Side-chain substitutions in a nanobody designed against a Halomicrobium copper protein

The site considered here, on a blue (type 1) copper domain protein from Halomicrobium, posed a problem of mixed chemistry. Its strands and loops present nonpolar side chains beside charged groups and exposed backbone, so a binder must cover the former while leaving the latter with partners or access to water. All structures and outcomes below reflect how a structure prediction model saw the interface, and none was measured in a laboratory.

Target sequence, possibly one domain of the protein: MLGTGVLGGCLSDSRDRTIAVGPGHRTVFEPEAVTVPSGATITWVLKSDNHNVVPATVPAGSDWEGTPGRPSITYGSGYSYETTFTISGTYDYFCQPHVDAGMTGSVVVE

Starting nanobody: QVQLVESGGGLVQAEGSLRLSCLVSGDVFGIDYVGWYRQAPGKQREFVARIFSFGLLTYADSVRGRFTISKDNSKKTLYLQMGSLQPEDTAVYYCRLLALDDYWGQGTQVTVSS

Structure prediction before any mutation:
């Protein structure tokens, strides 16, 4: 049955998003940009080696630090990192090893 | 052993400018970034600006276009040039150096009057 979630107002939701990191050994976050409601959980799944998620700019009040450890720490294929965003605004981030290749992304939290 | 000492704070009128300095004493290896944070009374400390070790500069949206972060490695000094200051910029400003350890200065007060 299509559309029951549209009318029901269920707050436990499928609006969580998964972002592929380096799929097909391309230096990208896929999708590069996502928009989610406040309270959504974003999961980054590494599809190749030598990646991380490092915040560039975050909304005031956010303590989001990206993948664990110092920005120089990277992770390999199969690693999964998730966080729940509650503060509205734009979270810009990058992959440090590949920032010169344009490997950047954005989460907009409404 | 490692110390960060901020200076350059003070009282300034709205639309004015200040330049903050942060002198790093001691040897620090493995620096990931250096930056500035601030805390207004009754608020949580918030990010202002930082320089990553590979040269990227990032700014909080509230200060982009008005503040400029820079450093002089020969003087072991981090700077924050603050322009077009507003009363909302009133805070204690802290220097941070994130390396193997996480170092913070004791802060310098900036007060912007209308």
């Amino acid at each position: 049955m299509l559309g029951t979630g549209v009318l029901g107002g269920c707050l436990s939701d499928s609006r969580d998003r998964t972002i592929a990191v380096g799929p097909g050994h391309r230096t990208v976050f896929e999708p590069e940009a996502v928009t989610v409601p406040s309270g959504a959980t974003i999961t980054w799944v590494l599809k190749s080696d030598n990646h991380n998620v490092v915040p560039a700019t975050v909304p005031a009040g956010s303590d989001w630090e990206g993948t664990p450890g110092r920005p120089s720490i990277t992770y390999g294929s199969g690693y999964s990192y998730e966080t729940t965003f509650t503060i509205s605004g734009t979270y810009d981030y990058f992959c440090q090893p590949h920032v010169d290749a344009g490997m950047t992304g954005s989460v907009v939290v409404e | 052993q490692v110390q960060l000492v901020e200076s350059g704070g003070g009282l300034v009128q709205a639309e004015g400018s200040l330049r903050l300095s942060c002198l790093v004493s001691g040897d620090v290896f493995g620096i990931d970034y250096v930056g500035w944070y601030r805390q207004a009374p009754g608020k949580q400390r918030e990010f202002v600006a930082r320089i990553f070790s590979f040269g990227l500069l990032t700014y909080a949206d509230s200060v982009r276009g008005r503040f400029t972060i820079s450093k002089d490695n020969s003087k072991k000094t981090l700077y924050l040039q603050m322009g077009s200051l507003q009363p909302e910029d009133t805070a204690v400003y802290y220097c941070r150096l994130l390396a193997l350890d996480d170092y913070w200065g004791q802060g310098t007060q900036v007060t912007v009057s209308s």

Residues are numbered sequentially along each chain, without an antibody scheme, and target residues are always labelled as such. Each design was compared with its parent, the best design up to that point.

In the starting model, CDR1 met the target's R70 and P71, while CDR2 laid F52, F54 and L56 around target F94. R50, T58 and Y59 formed hydrogen bonds along the target strand running from P55 to T57.

The first design combined L56V and L100E. L56 had rested against target F94, and L100, in CDR3, had grazed target R70. The pair greatly weakened predicted affinity, and the parent was retained. The model could not place the variant reliably, so its contacts offered no explanation, and neither mutation could be singled out.

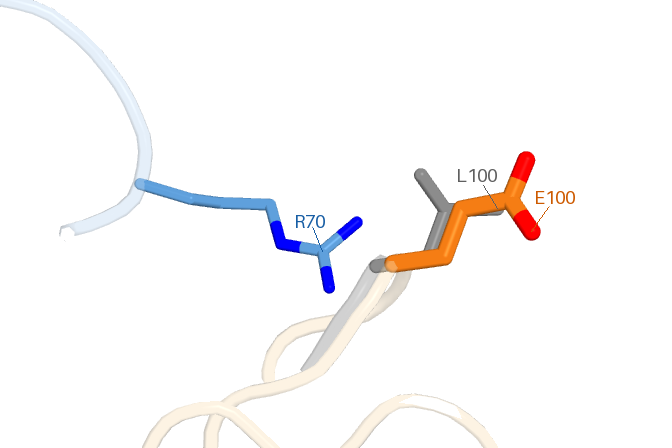
L100E beside target R70, with the old side chain in gray, the new one in orange and the target in blue. Here and below, any dashes link polar atoms that lie close in one sampled model; the text counts only contacts that most of the models share.

F54V and T58A came next. F54 had lain against target F94, Q96 and V99, while T58 had touched target A56 and hydrogen-bonded to its backbone. With these mutations, the modelled complex seemed far more loosely bound, and they were set aside. No dependable pose emerged. Shrinking both contact residues together may have removed too much support from CDR2.

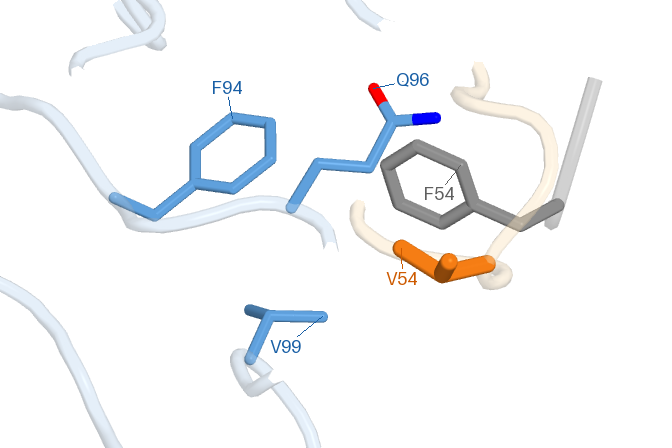
F54V with target F94, Q96 and V99.

A99G removed the methyl group from a CDR3 residue that had only brushed target R70. According to the model, it likely had little effect on binding, and the parent stayed. The G99 backbone formed a hydrogen bond to target R70, which apparently brought little net gain in this setting.

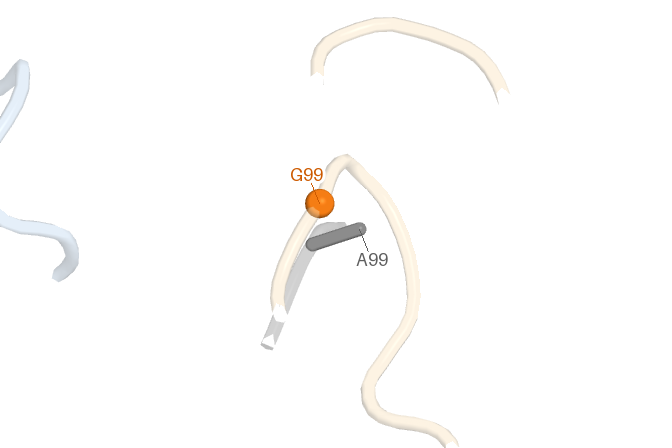
A99G, with no target residue near enough to be drawn.

G30W was paired with Y59S. Both original residues had made hydrogen bonds through their backbones, G30 to target R70 and Y59 to target T57. Predicted binding worsened, and the design was dropped. Its placement was uncertain. Backbone bonds depend on local shape, which either replacing a flexible glycine or removing a tyrosine ring could have disturbed.

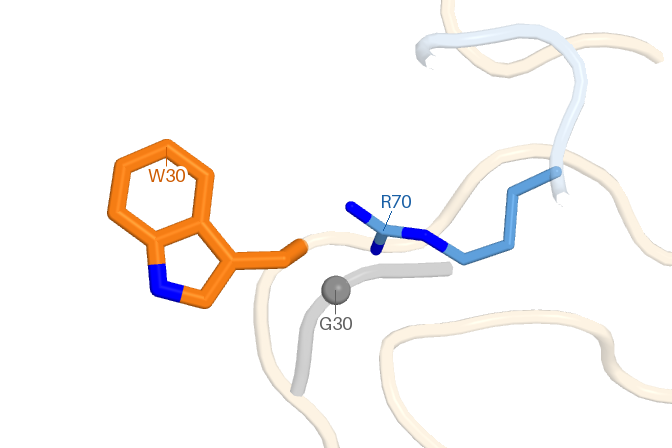
G30W with target R70.

Another design joined D32E to T58A. D32 had formed a salt bridge with target R70, contacted target P71 and hydrogen-bonded to target S72, and T58 had bonded to target A56. Computed binding went down sharply, leaving the parent in place. The model found no convincing arrangement. Glutamate keeps the charge but reaches one carbon farther, which may have spoiled the salt bridge, although its effect could not be separated from that of T58A.

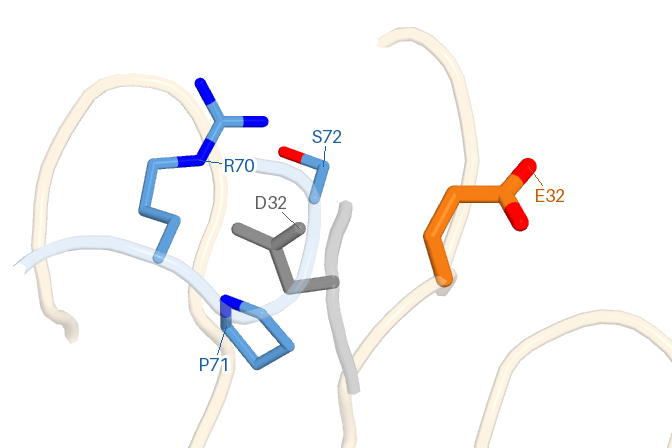
D32E laid onto the parent's pose, with target R70, P71 and S72.

L100K put a positive charge where leucine had skimmed target R70. It left predicted affinity about as it was and was not adopted. The lysine also made only marginal contact, suggesting that its charge could stay clear of the arginine.

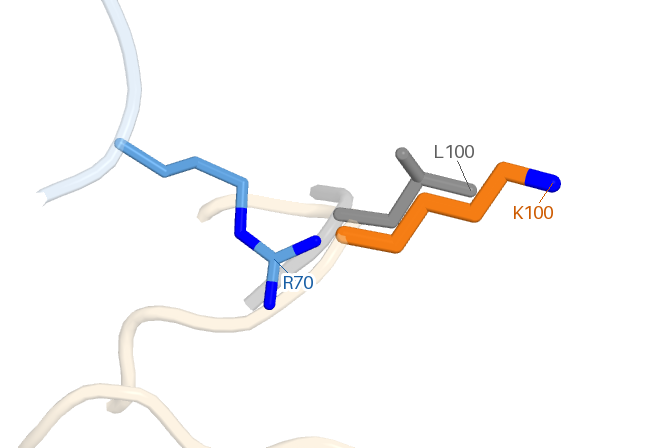
L100K with target R70.

F54Y added a hydroxyl to the ring that had contacted target F94, Q96 and V99. The predicted complex seemed much more loosely bound, and the mutation was discarded. There was no trustworthy pose to inspect. One plausible reading was that this spot had no room for a longer side chain, or no partner for a buried hydroxyl.

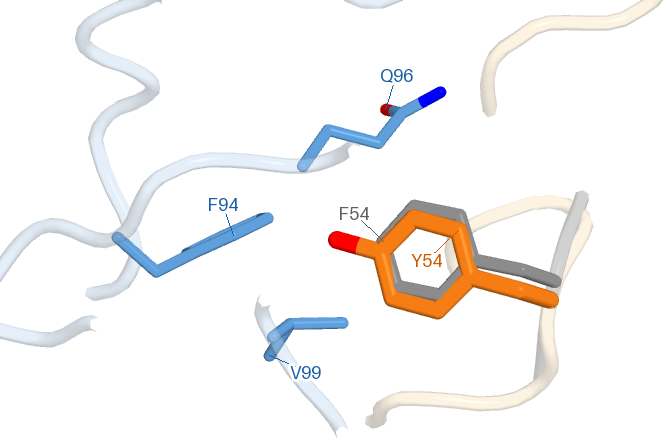
F54Y with target F94, Q96 and V99.

F29S, F54V and L56V were then made together. F29 had had no consistent target contact, F54 had touched target F94, Q96 and V99, and L56 had touched target F94. In the model's view, the combination likely enhanced binding, and it became the parent. Binder V54 now met target Q96, V56 met target F94 and V99, and R50 gained a hydrogen bond to the backbone of target A56. D32 lost its bond to target S72, and Y33 its contact with target P71.

The smaller side chains may have let CDR2 settle closer to the target strand. Each valine had earlier appeared in a design that fared far worse, so the accompanying mutations evidently mattered, and a contribution from F29S could not be excluded.

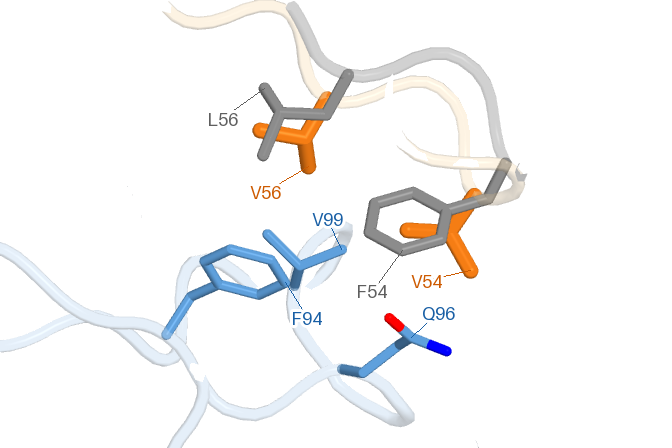
F54V and L56V with target F94, Q96 and V99.

A99G was tried again in this parent, where alanine still only grazed target R70. Predicted binding improved, and the mutation was carried forward. The glycine backbone again hydrogen-bonded to target R70. Because that bond had formed earlier without benefit, the contacts alone did not explain the difference. Glycine's flexibility may have been more useful after the preceding changes.

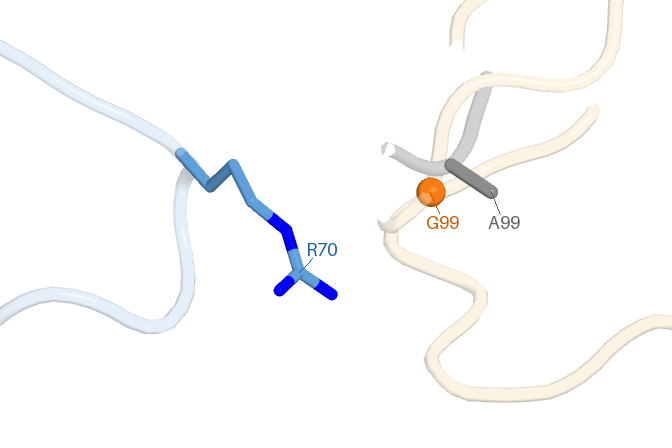
A99G with target R70.

D32H was combined with F52L. D32 had held the salt bridge to target R70 and touched target P71, while F52 had sat among target V54, P71 and F94. Modelled binding fell steeply, and the parent was kept. The variant had no well-defined position. Loss of the negative charge, loss of the broad aromatic face, or both could have been responsible.

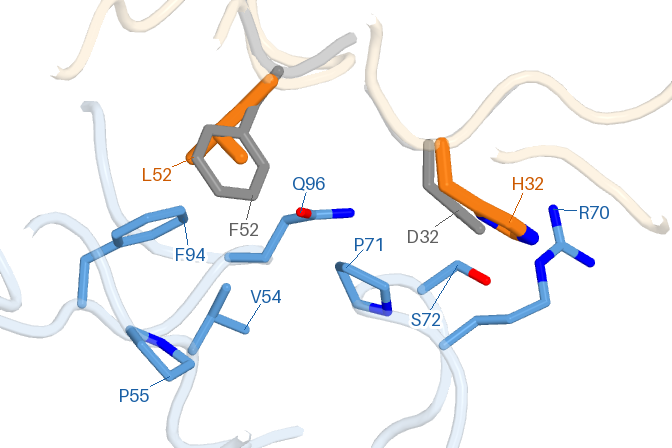
D32H and F52L laid onto the parent's pose, with target residues including V54, R70, P71 and F94.

D32F alone replaced the aspartate beside target R70 and P71 with a nonpolar ring. It greatly weakened predicted affinity and was not kept. The model did not settle on a pose. Phenylalanine cannot form the salt bridge, and its bulk probably suited this polar spot poorly.

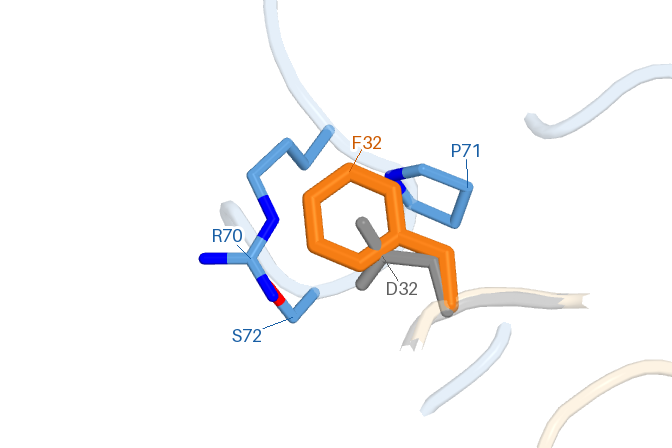
D32F laid onto the parent's pose, with target R70, P71 and S72.

F52Y added a hydroxyl to the ring nestled against target V54, P71 and F94. With it, the computed complex seemed far more loosely bound, so phenylalanine stayed. The tyrosine still touched target V54 and F94 and gained a hydrogen bond to the backbone of target P55, but lost target P71. Accommodating the hydroxyl may have displaced the ring or cost more in lost hydration than the new bond returned.

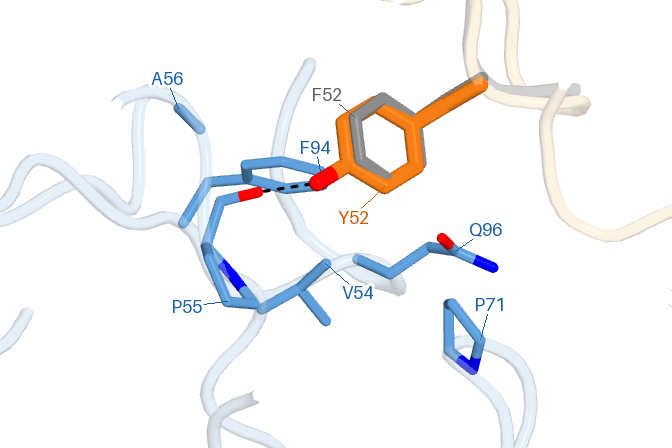
F52Y with target residues including V54, P55, P71 and F94.

D32Q offered a neutral amide in place of the carboxylate paired with target R70. The model indicated that it likely diminished binding by a wide margin, and the parent stood. No reliable complex was obtained. Taken with the glutamate, histidine and phenylalanine designs, this suggested that position 32 needed both a negative charge and a short reach.

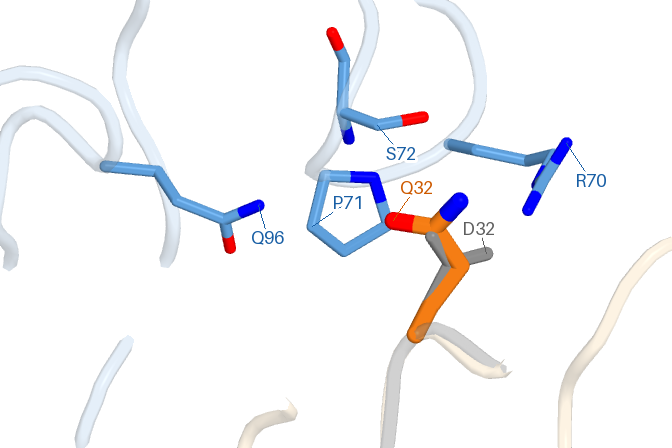
D32Q laid onto the parent's pose, with target R70, P71, S72 and Q96.

L57I was introduced with T58A. L57 had made no lasting target contact, whereas T58 had touched target A56 and bonded to its backbone. Predicted binding improved, and this design became the parent. A58 lost the hydrogen bond but stayed against target A56. Framework residue F47 now reached target T57 and F52 reached target A56, while V56 lost target V99.

A smaller residue at position 58 may have allowed closer packing along the strand. However, T58A had also been in two designs that fared far worse, with a different parent and different partners, so any benefit probably depended on context or involved L57I.

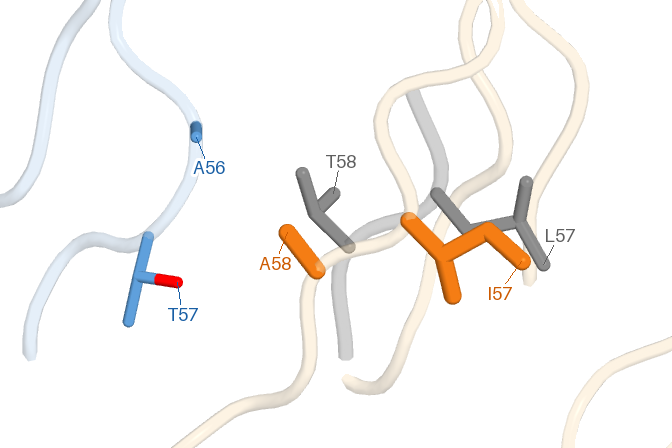
T58A and L57I with target A56 and T57.

V34L and L100E followed. V34 had had no regular contact with the target, and L100 in this parent lay against target R70. Computed binding stayed about level, and neither mutation was taken up. E100 only brushed target R70 and formed no salt bridge, suggesting that an opposite charge nearby was not enough to help.

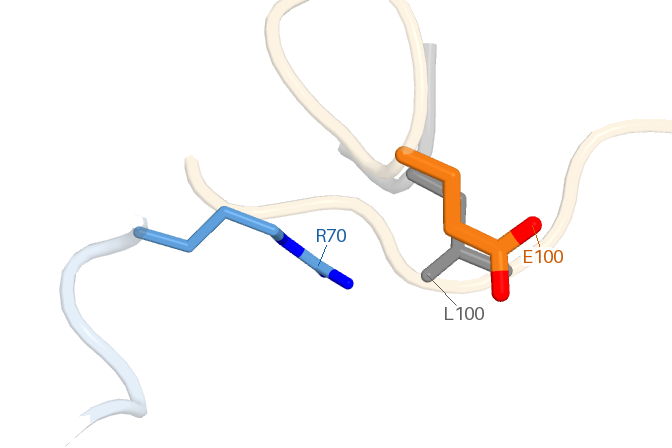
L100E, from the design containing V34L, with target R70.

L100E was also combined with L98K. L100 had rested on target R70, and L98 had lacked a stable target contact. The pair improved predicted affinity and was kept. K98 made no persistent contact either, E100 touched target R70 only lightly, and G99 lost its hydrogen bond to that arginine. These contacts did not explain the gain. Comparison with the preceding design pointed toward L98K, perhaps through the shape or solvation of CDR3, but it was never tested alone.

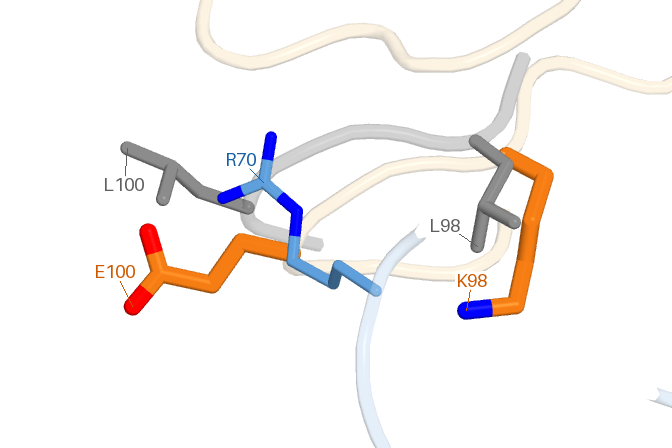
L100E and L98K with target R70.

This design was the best overall, with far better predicted binding than the starting nanobody and a confidently modelled interface. It carried F29S, F54V, L56V, L57I, T58A, L98K, A99G and L100E.

Final nanobody: QVQLVESGGGLVQAEGSLRLSCLVSGDVSGIDYVGWYRQAPGKQREFVARIFSVGVIAYADSVRGRFTISKDNSKKTLYLQMGSLQPEDTAVYYCRLKGEDDYWGQGTQVTVSS

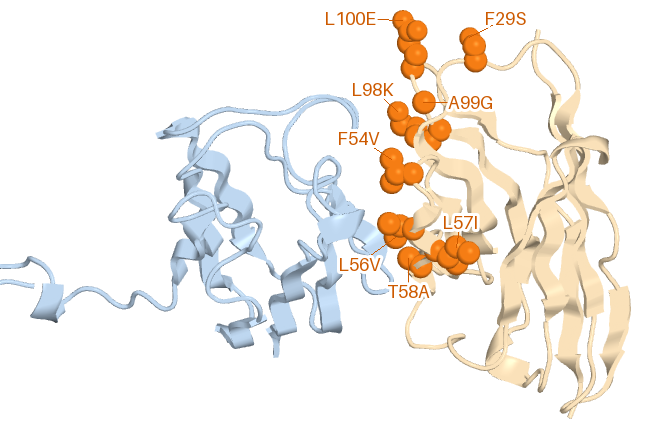
The final complex, with the target in pale blue, the binder in pale orange and the side chains that differ from the start as orange spheres.

Overall, the predictions favored a binder with aspartate at position 32, paired with target R70, and phenylalanine at position 52, against target V54, A56 and F94. They favored compact nonpolar residues nearby, adopted in combination: valine at 54 against target F94, Q96 and V99, valine at 56 against target F94, and alanine at 58 against target A56. Hydrogen bonds ran from R50 to the backbone of target P55 and A56, and from the backbones of G30 and Y59 to target R70 and T57, respectively. Framework residues E46 and F47 extended the packing to target T57, V58 and A60.

CDR3 was more permissive, accepting either charge at position 100. The predictions disfavored lengthening or neutralizing D32, adding a hydroxyl to a ring at position 52 or 54, and making G30W and Y59S together. Smaller CDR2 residues were favored only in certain combinations, so such mutations are best judged together with their neighbors.